The starting design is a nanobody (VHH) of 123 residues, modelled against a bacterial protein containing a co-chaperone DjlA N-terminal domain. Every structure and outcome here is computed, and none is measured.

Target sequence: MEKLDELKKSLLADGKIDKEEVEQLRKVLYADGVIDAEEVAFLFELNDAVSGENNAPEWKEFFVEAISDNILADGEIDEEEVKILSEKIGADGQVDETEKALLLNLKAKAKNFPAALDSLLK

Starting nanobody sequence: QVQLQESGGGLVQAGGSLRLSCTASGRTFSNYSMGWFRQAPGKDREFVAAISAYLGTTDNAGSVKGRFTISRDNAKNTVYLQMNSLKPEDTAVYYCAALRGYYSTEPEDYSYWGQGTQVTVSS

Co-folded model of the target and the binder:
Amino acid sequence: MEKLDELKKSLLADGKIDKEEVEQLRKVLYADGVIDAEEVAFLFELNDAVSGENNAPEWKEFFVEAISDNILADGEIDEEEVKILSEKIGADGQVDETEKALLLNLKAKAKNFPAALDSLLK
Amino acid sequence: QVQLQESGGGLVQAGGSLRLSCTASGRTFSNYSMGWFRQAPGKDREFVAAISAYLGTTDNAGSVKGRFTISRDNAKNTVYLQMNSLKPEDTAVYYCAALRGYYSTEPEDYSYWGQGTQVTVSS
Repeated sequence: MEKLDELKKSLLADGKIDKEEVEQLRKVLYADGVIDAEEVAFLFELNDAVSGENNAPEWKEFFVEAISDNILADGEIDEEEVKILSEKIGADGQVDETEKALLLNLKAKAKNFPAALDSLLK
Repeated sequence: QVQLQESGGGLVQAGGSLRLSCTASGRTFSNYSMGWFRQAPGKDREFVAAISAYLGTTDNAGSVKGRFTISRDNAKNTVYLQMNSLKPEDTAVYYCAALRGYYSTEPEDYSYWGQGTQVTVSS
């Protein structure tokens, strides 16, 4: 397993994520073929650190795609996923553009989009 | 169990157009990125185009940008490649491929492959 901590340190030292770093993230996080819950938490941590910076468009795309892949594995958003998303998104009452893009994608694709998550889009 | 089947290849004159289709069976591919790759005789497979699983973001190889358009119809479990302004250099076997999650331009990352369809562009 690649060392996520070393990748995080490199990305946080630069303060933004470029296209090449998105390619590195894909290779590391999908090494076992799927994104797991630990890797979802890592992506939220990275987003908190680079939110508002001049990131490559590919960062937002990767963030949304990878987390949606985990959350929508069976097409539904369960109660534990609602709790995790609510804790990670907008804890201080602010939802950044990348997190908003994630919520909008989940709303468009999930079989049933929970009201708790819908309130984060307001 | 999972099968990708390409269709729409053939012989066409330079400047012409073809539309390739790739239909998946054995599972729904809505959570997969889909890609088109091509291989000319004696050469390695090369990236042509990809479309992402959730956002529908597209990427094209520089050699086909502006001429080829990838699209998908998840209800039909089908991905398309519209090829316009074809050149003899586009002659190759075209392969459809699928990858879970975010797309890649590297053929090695793709888990499922079709058998390929021949596209021949005459001068």

Residues are numbered sequentially along each chain, not by an antibody scheme. The binder rests its CDR2 and CDR3 loops on a charged, largely helical surface. In CDR2, Ser52 and the backbones of Ala53, Tyr54 and Leu55 hydrogen-bond to the target's Glu65. Tyr54 also lies against target residues Glu65, Ser68, Asp69 and Leu72, and its backbone bonds to Lys109. In CDR3, Leu99 and Tyr102 lean on the target's Arg26, while Arg100 forms a salt bridge with its Asp69. All substitutions are in the binder.

## Trial 1: Leu99→Ile/Arg100→Lys

Introducing Leu99→Ile/Arg100→Lys lowers the binder's predicted affinity. The variant has no reliable placement, so its contacts are unknown. Isoleucine keeps the hydrophobic character that Leu99 offers the target's Arg26. Lysine keeps the charge facing the target's Asp69 but lacks arginine's flat, multidentate guanidinium group, a possible cost that this pair does not isolate.

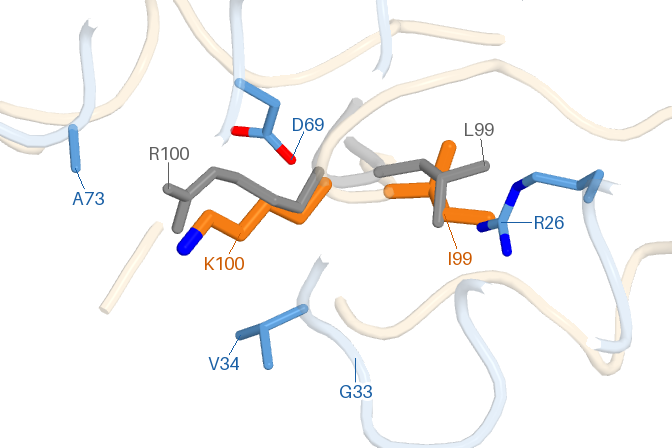
Leu99→Ile/Arg100→Lys near target residues Arg26 and Asp69, with old side chains gray, new ones orange and the target's residues blue. Only one of the repeated predictions is pictured each time, with dashes for its possible hydrogen bonds; the description keeps to bonds found in a majority of the models.

## Trial 2: Tyr32→His/Ser52→Thr

Should the binder carry Tyr32→His/Ser52→Thr, its affinity is expected to fall steeply. Tyr32, in CDR1, has no steady target contact, whereas Ser52 bonds to the target's Glu65. Threonine keeps the hydroxyl but adds a methyl branch that might crowd this spot. The model settles on no pose that could confirm this.

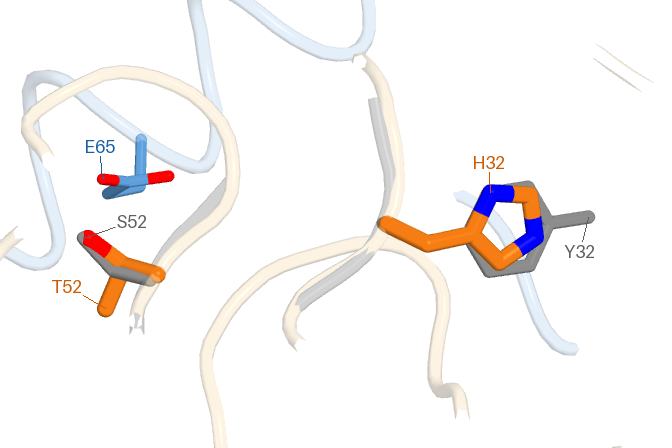
Tyr32→His/Ser52→Thr laid onto the earlier pose, with target residue Glu65.

## Trial 3: Tyr102→Ser/Ser104→Gly

For Tyr102→Ser/Ser104→Gly, predicted affinity is greatly diminished, and the docking becomes uncertain. Tyr102 spans the target's Arg26, Glu61, Phe62 and Glu65 and hydrogen-bonds to Glu61, while Ser104 only grazes Arg26. Serine cannot cover the ring's area, and glycine may loosen CDR3. Either could contribute.

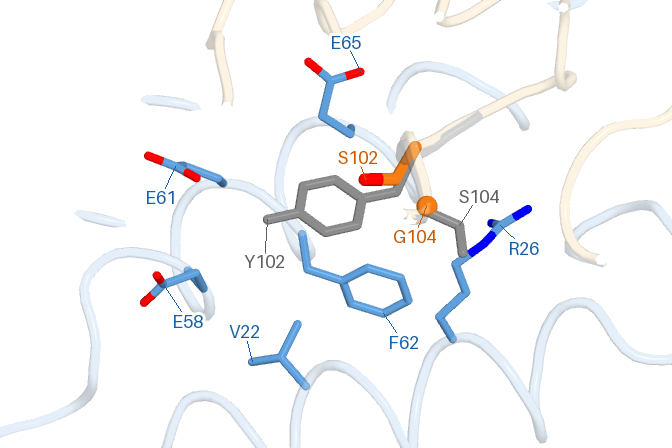
Tyr102→Ser/Ser104→Gly laid onto the earlier pose, with target residues Arg26, Glu61, Phe62 and Glu65.

## Trial 4: Arg100→Phe

The Arg100→Phe variant shows sharply reduced binding in the prediction, with no dependable pose. Phenylalanine offers bulk but no charge, so it cannot replace the salt bridge to the target's Asp69. This single substitution suggests that the carboxylate needs a polar, positively charged partner.

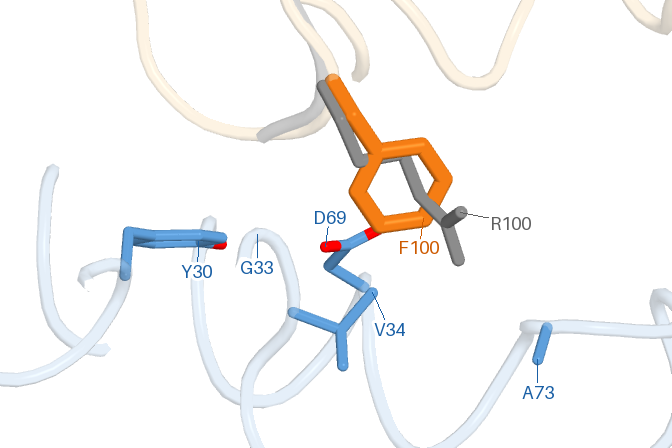
Arg100→Phe laid onto the earlier pose, with target residues Tyr30, Val34 and Asp69.

## Trial 5: Ser52→Thr/Leu55→Tyr

In modelled binding, the Ser52→Thr/Leu55→Tyr variant is impaired. Leu55 nestles among the target's Glu61, Val64, Glu65 and Asn105, where a longer, rigid ring may fit poorly. Threonine again alters a partner of Glu65, however, and without a clear pose the two effects cannot be separated.

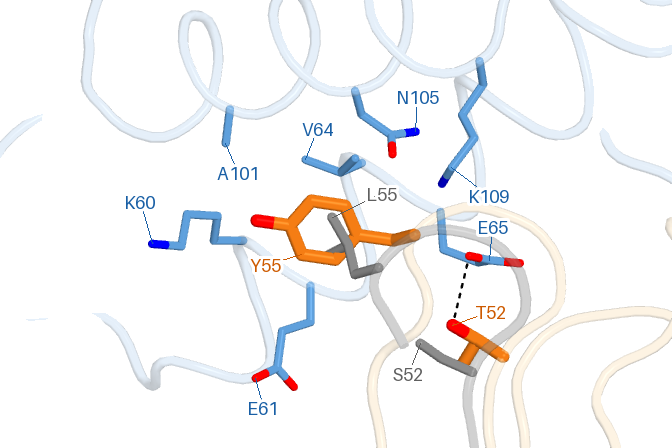
Ser52→Thr/Leu55→Tyr with target residues Glu61, Val64, Glu65 and Asn105.

## Trial 6: Leu99→Arg/Ser104→Gly

Introducing Leu99→Arg/Ser104→Gly greatly lowers computed affinity and leaves the binder's position unresolved. Both original residues lie near the target's Arg26. Replacing leucine's hydrocarbon with a second positive charge could cause repulsion, although the glycine may share responsibility.

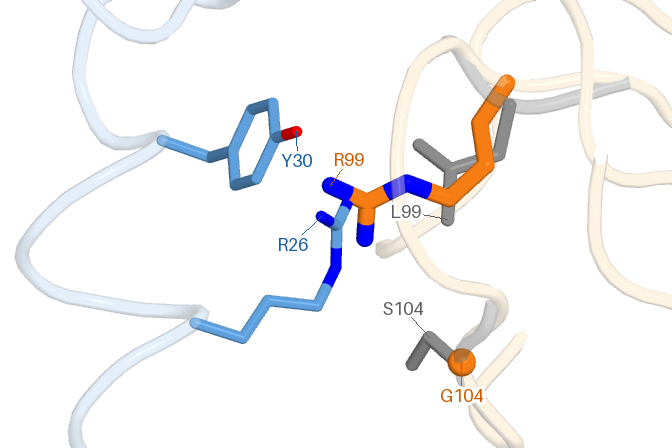
Leu99→Arg/Ser104→Gly laid onto the earlier pose, with target residues Arg26 and Tyr30.

## Trial 7: Leu55→Arg/Thr57→Lys

With Leu55→Arg/Thr57→Lys, affinity is expected to fall a long way. Leu55 and Thr57 both press against the target's Glu61, so positive charges might seem suitable, yet no convincing complex emerges. Long, charged side chains may be poor replacements for compact packing, particularly beside the target's nonpolar Val64.

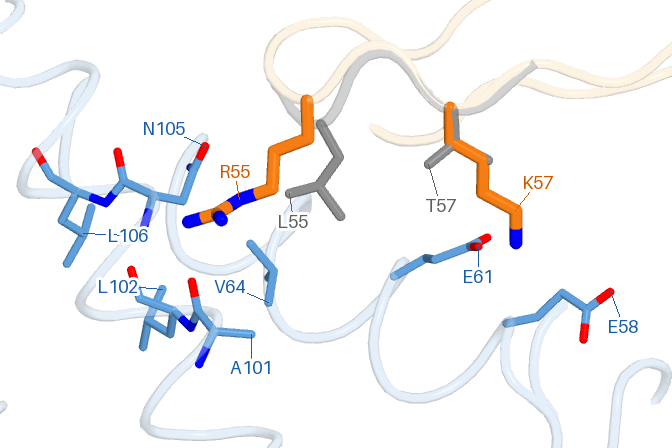
Leu55→Arg/Thr57→Lys laid onto the earlier pose, with target residues Glu61, Val64 and Asn105.

## Trial 8: Arg100→Phe/Gly101→Thr

Under Arg100→Phe/Gly101→Thr, predicted affinity is much diminished, again without a trustworthy pose. Gly101 only skims the target's Tyr30 and Asp69, and threonine would restrict its backbone. Phe100, which cannot form the salt bridge, is already very costly alone, so little can be concluded about position 101.

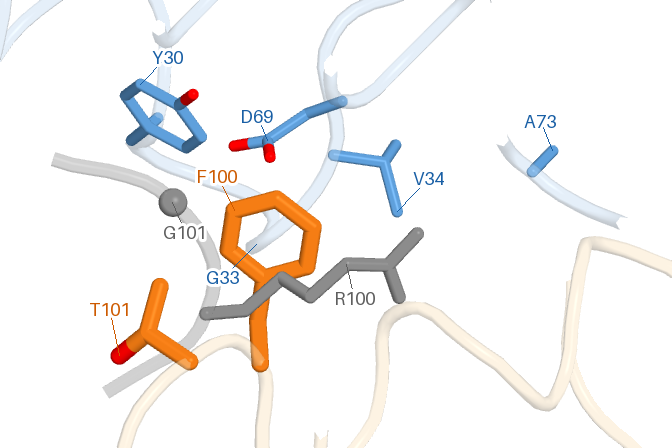
Arg100→Phe/Gly101→Thr with target residues Tyr30 and Asp69.

## Trial 9: Asn31→His/Ala53→Val

The Asn31→His/Ala53→Val variant shows reduced binding in the model, and its placement is doubtful. Asn31, in CDR1, just brushes the target's Asp69, while Ala53 bonds to Glu65 through its backbone. Branched valine might disturb that geometry, but the larger histidine is also a candidate.

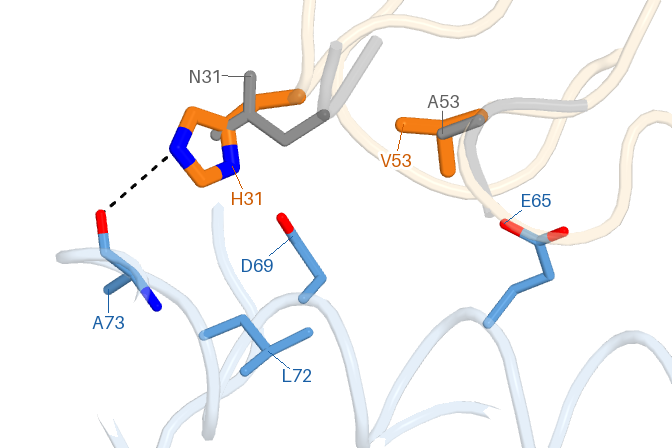
Asn31→His/Ala53→Val with target residues Glu65, Asp69 and Leu72.

## Trial 10: Ser52→Asn/Leu99→Ile

In predicted binding, the Ser52→Asn/Leu99→Ile variant is improved, and it replaces the start as the best design so far. Asn52 sits against the target's Glu65 without serine's hydrogen bond, and Ile99 rests on Arg26 as leucine does. Arg100 gains a backbone hydrogen bond to the target's Arg26, while Leu55 loses its packing against Glu65 and Asn105.

The new bond may secure CDR3, but the mixed changes do not fully explain the gain, and neither substitution can claim it alone. Since Ile99 is acceptable here, suspicion in trial 1 shifts toward Lys100.

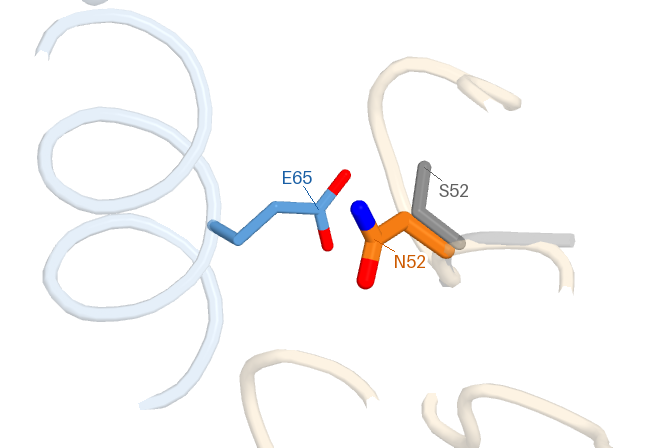
Ser52→Asn with target residue Glu65.

## Trial 11: Asn31→Ala/Asn52→His

Introducing Asn31→Ala/Asn52→His lowers predicted affinity far below that of the best design so far, and no firm pose remains. Asn31 makes only glancing contact with the target's Asp69, Leu72 and Ala73. Histidine's ring may be too bulky for Asn52's place against Glu65, though the alanine cannot be cleared.

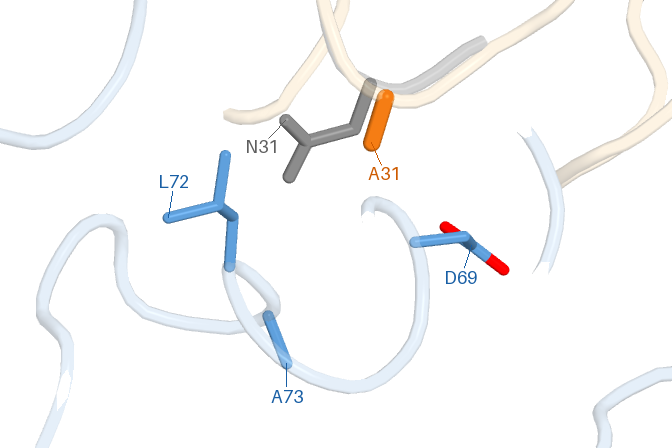
Asn31→Ala laid onto the earlier pose, with target residues Asp69, Leu72 and Ala73.

## Trial 12: Asn52→Tyr

Should the binder carry Asn52→Tyr, its computed affinity drops steeply. The variant cannot be placed with confidence. A large ring beside the target's Glu65 plausibly displaces the neighbouring CDR2 backbone and its hydrogen bonds, a reading consistent with the histidine variant.

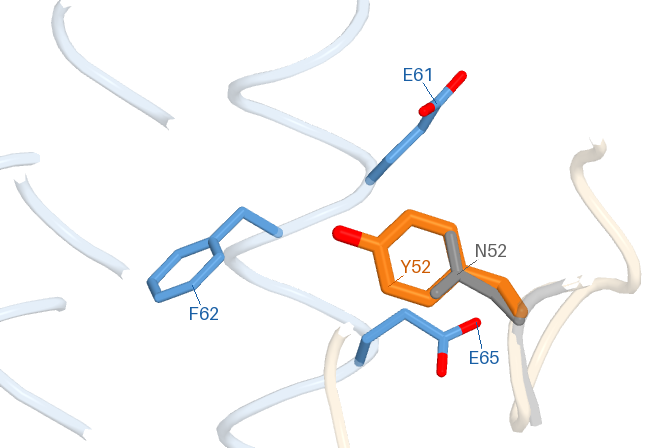
Asn52→Tyr laid onto the earlier pose, with target residues Glu61, Phe62 and Glu65.

## Trial 13: Asn52→Gly/Gly56→Glu

For Asn52→Gly/Gly56→Glu, predicted affinity is diminished. Gly52 retains only a trace of asparagine's contact with the target's Glu65. Position 56, formerly just skirting Glu65, now forms a salt bridge with the target's Lys109, and Leu55 regains Asn105. These additions apparently fail to offset the lost packing or the cost of giving up glycine at 56.

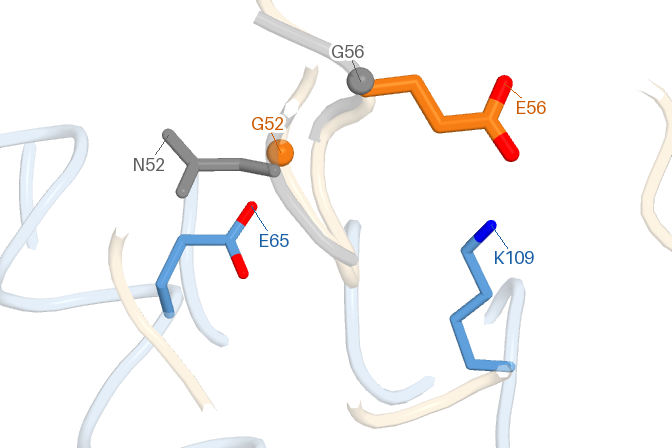
Asn52→Gly/Gly56→Glu with target residues Glu65 and Lys109.

## Trial 14: Leu55→Gly

The Leu55→Gly variant shows greatly reduced binding in the prediction and lacks a well-defined pose. Glycine could in principle keep the backbone bond to the target's Glu65, but has nothing to lay against Glu61 and Val64. Leucine's side chain therefore seems important, through packing or by steadying the loop.

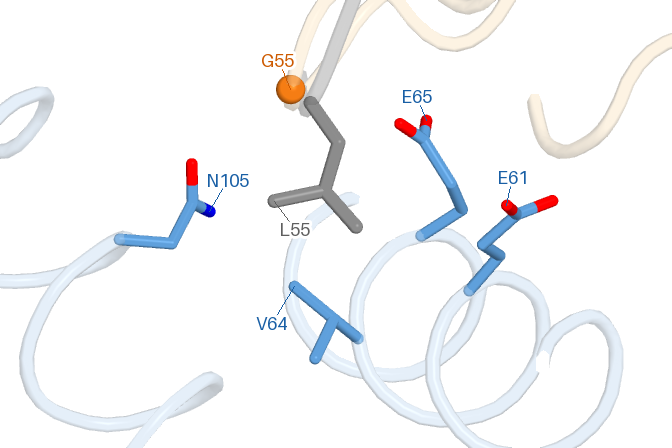
Leu55→Gly laid onto the earlier pose, with target residues Glu61, Val64 and Glu65.

## Trial 15: Tyr102→Lys

In modelled binding, the Tyr102→Lys variant is severely impaired, with no credible docking. Lysine could pair with the target's Glu61 or Glu65, but it would also approach Arg26 and offer Phe62 no ring. Together with the serine variant, this suggests that the site favors a broad aromatic surface.

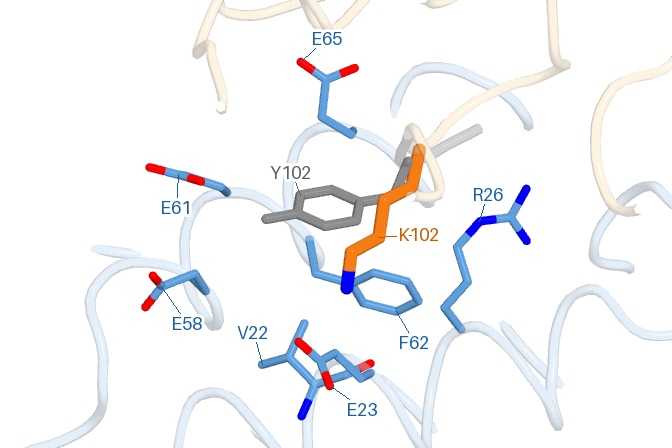
Tyr102→Lys laid onto the earlier pose, with target residues Arg26, Glu61, Phe62 and Glu65.

## Trial 16: Tyr32→His

Introducing Tyr32→His raises predicted affinity, and the variant, which keeps Asn52 and Ile99, becomes the best design so far. Neither ring contacts the target steadily. Elsewhere, Leu55 recovers its packing on the target's Asn105, and Tyr102 loses its hydrogen bond to Glu61. The contacts offer no clear explanation, so the effect may be indirect, through loop shape. The loss in trial 2 may thus reflect Thr52 or the different background.

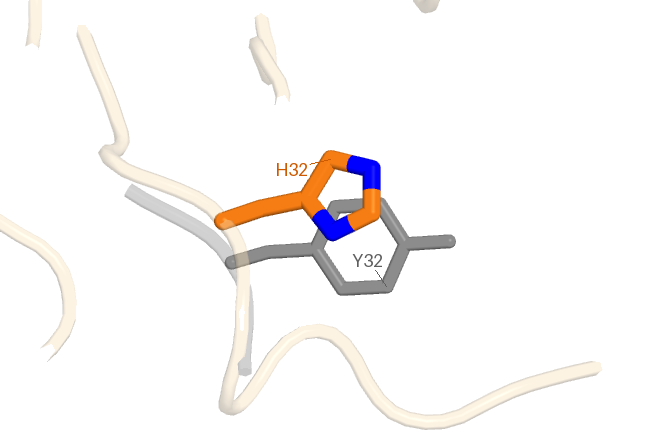
Tyr32→His, with no target residue close enough to be drawn.

## Trial 17: Asn52→Gly

Should the best design so far carry Asn52→Gly, its affinity is expected to fall. Close contact with the target's Glu65 dwindles to a light touch, and no other contact changes. Glycine alone is therefore costly, probably because it leaves space unfilled or makes CDR2 more flexible.

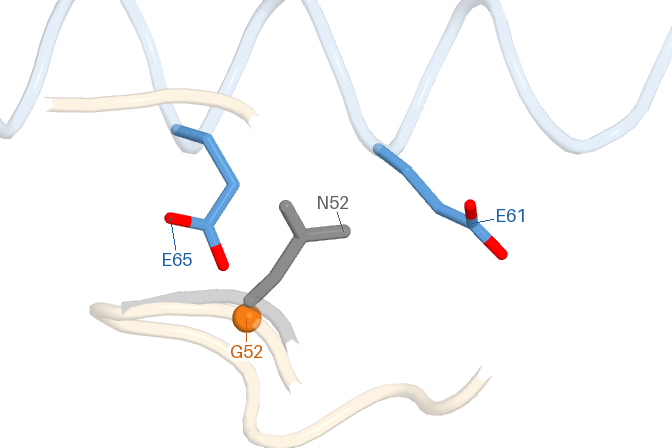
Asn52→Gly with target residues Glu61 and Glu65.

## Trial 18: Ala53→Arg/Leu55→His

With Ala53→Arg/Leu55→His, computed affinity is greatly diminished, and the pose is indeterminate. Both original residues bond to the target's Glu65 through their backbones. Arginine adds considerable bulk there, while histidine puts a polar ring where leucine meets Val64. Either could unsettle the loop.

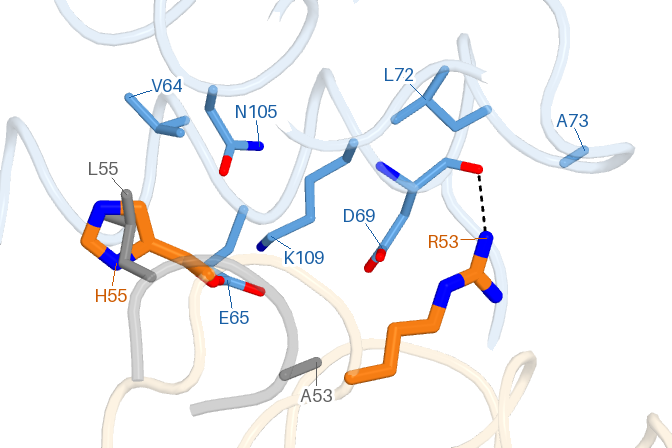
Ala53→Arg/Leu55→His with target residues Val64, Glu65, Asp69 and Asn105.

## The resulting design

The best design overall is that of trial 16, carrying Tyr32→His/Ser52→Asn/Leu99→Ile. It is predicted to bind far better than the start, although confidence in its interface is only moderate. Its model also shows the binder's Asp59 in a salt bridge with the target's Lys19, and Tyr102 reaching Val22.

Final sequence: QVQLQESGGGLVQAGGSLRLSCTASGRTFSNHSMGWFRQAPGKDREFVAAINAYLGTTDNAGSVKGRFTISRDNAKNTVYLQMNSLKPEDTAVYYCAAIRGYYSTEPEDYSYWGQGTQVTVSS

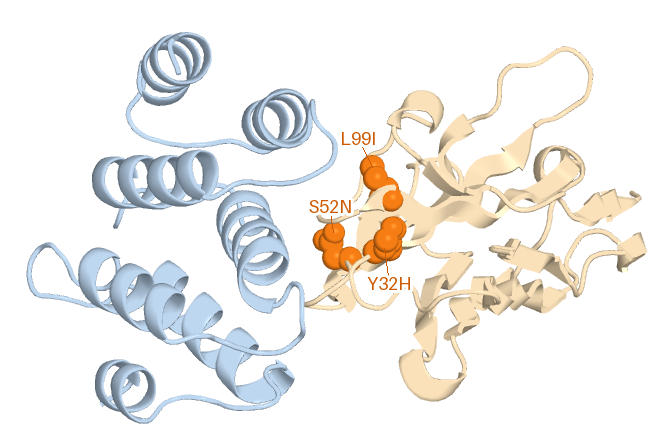
The whole final complex, with the target pale blue, the binder pale orange and side chains that differ from the start as orange spheres.

## What the target wants

The predictions favor a CDR2 whose backbone at positions 53 to 55 bonds to the target's Glu65, with Tyr54, never varied here, reaching toward Leu72. Position 52 does best with a modest polar side chain, asparagine in the best design. Position 55 favors leucine's medium-sized hydrocarbon against the target's Val64.

In CDR3, they favor an aliphatic residue at 99 against the target's Arg26, arginine at 100 for Asp69, and tyrosine at 102 across Arg26, Glu61 and Phe62. Histidine at 32 helps alongside Asn52 and Ile99, without a steady contact of its own.

The clearest things to avoid are glycine at 52 or 55, a large ring at 52, phenylalanine at 100 and lysine at 102. Enlarging Ala53 also fares poorly, though only in paired substitutions. Although the surface is rich in acidic residues, no variant with added positive charge is predicted to bind better, which suggests that fit matters more here than extra charge.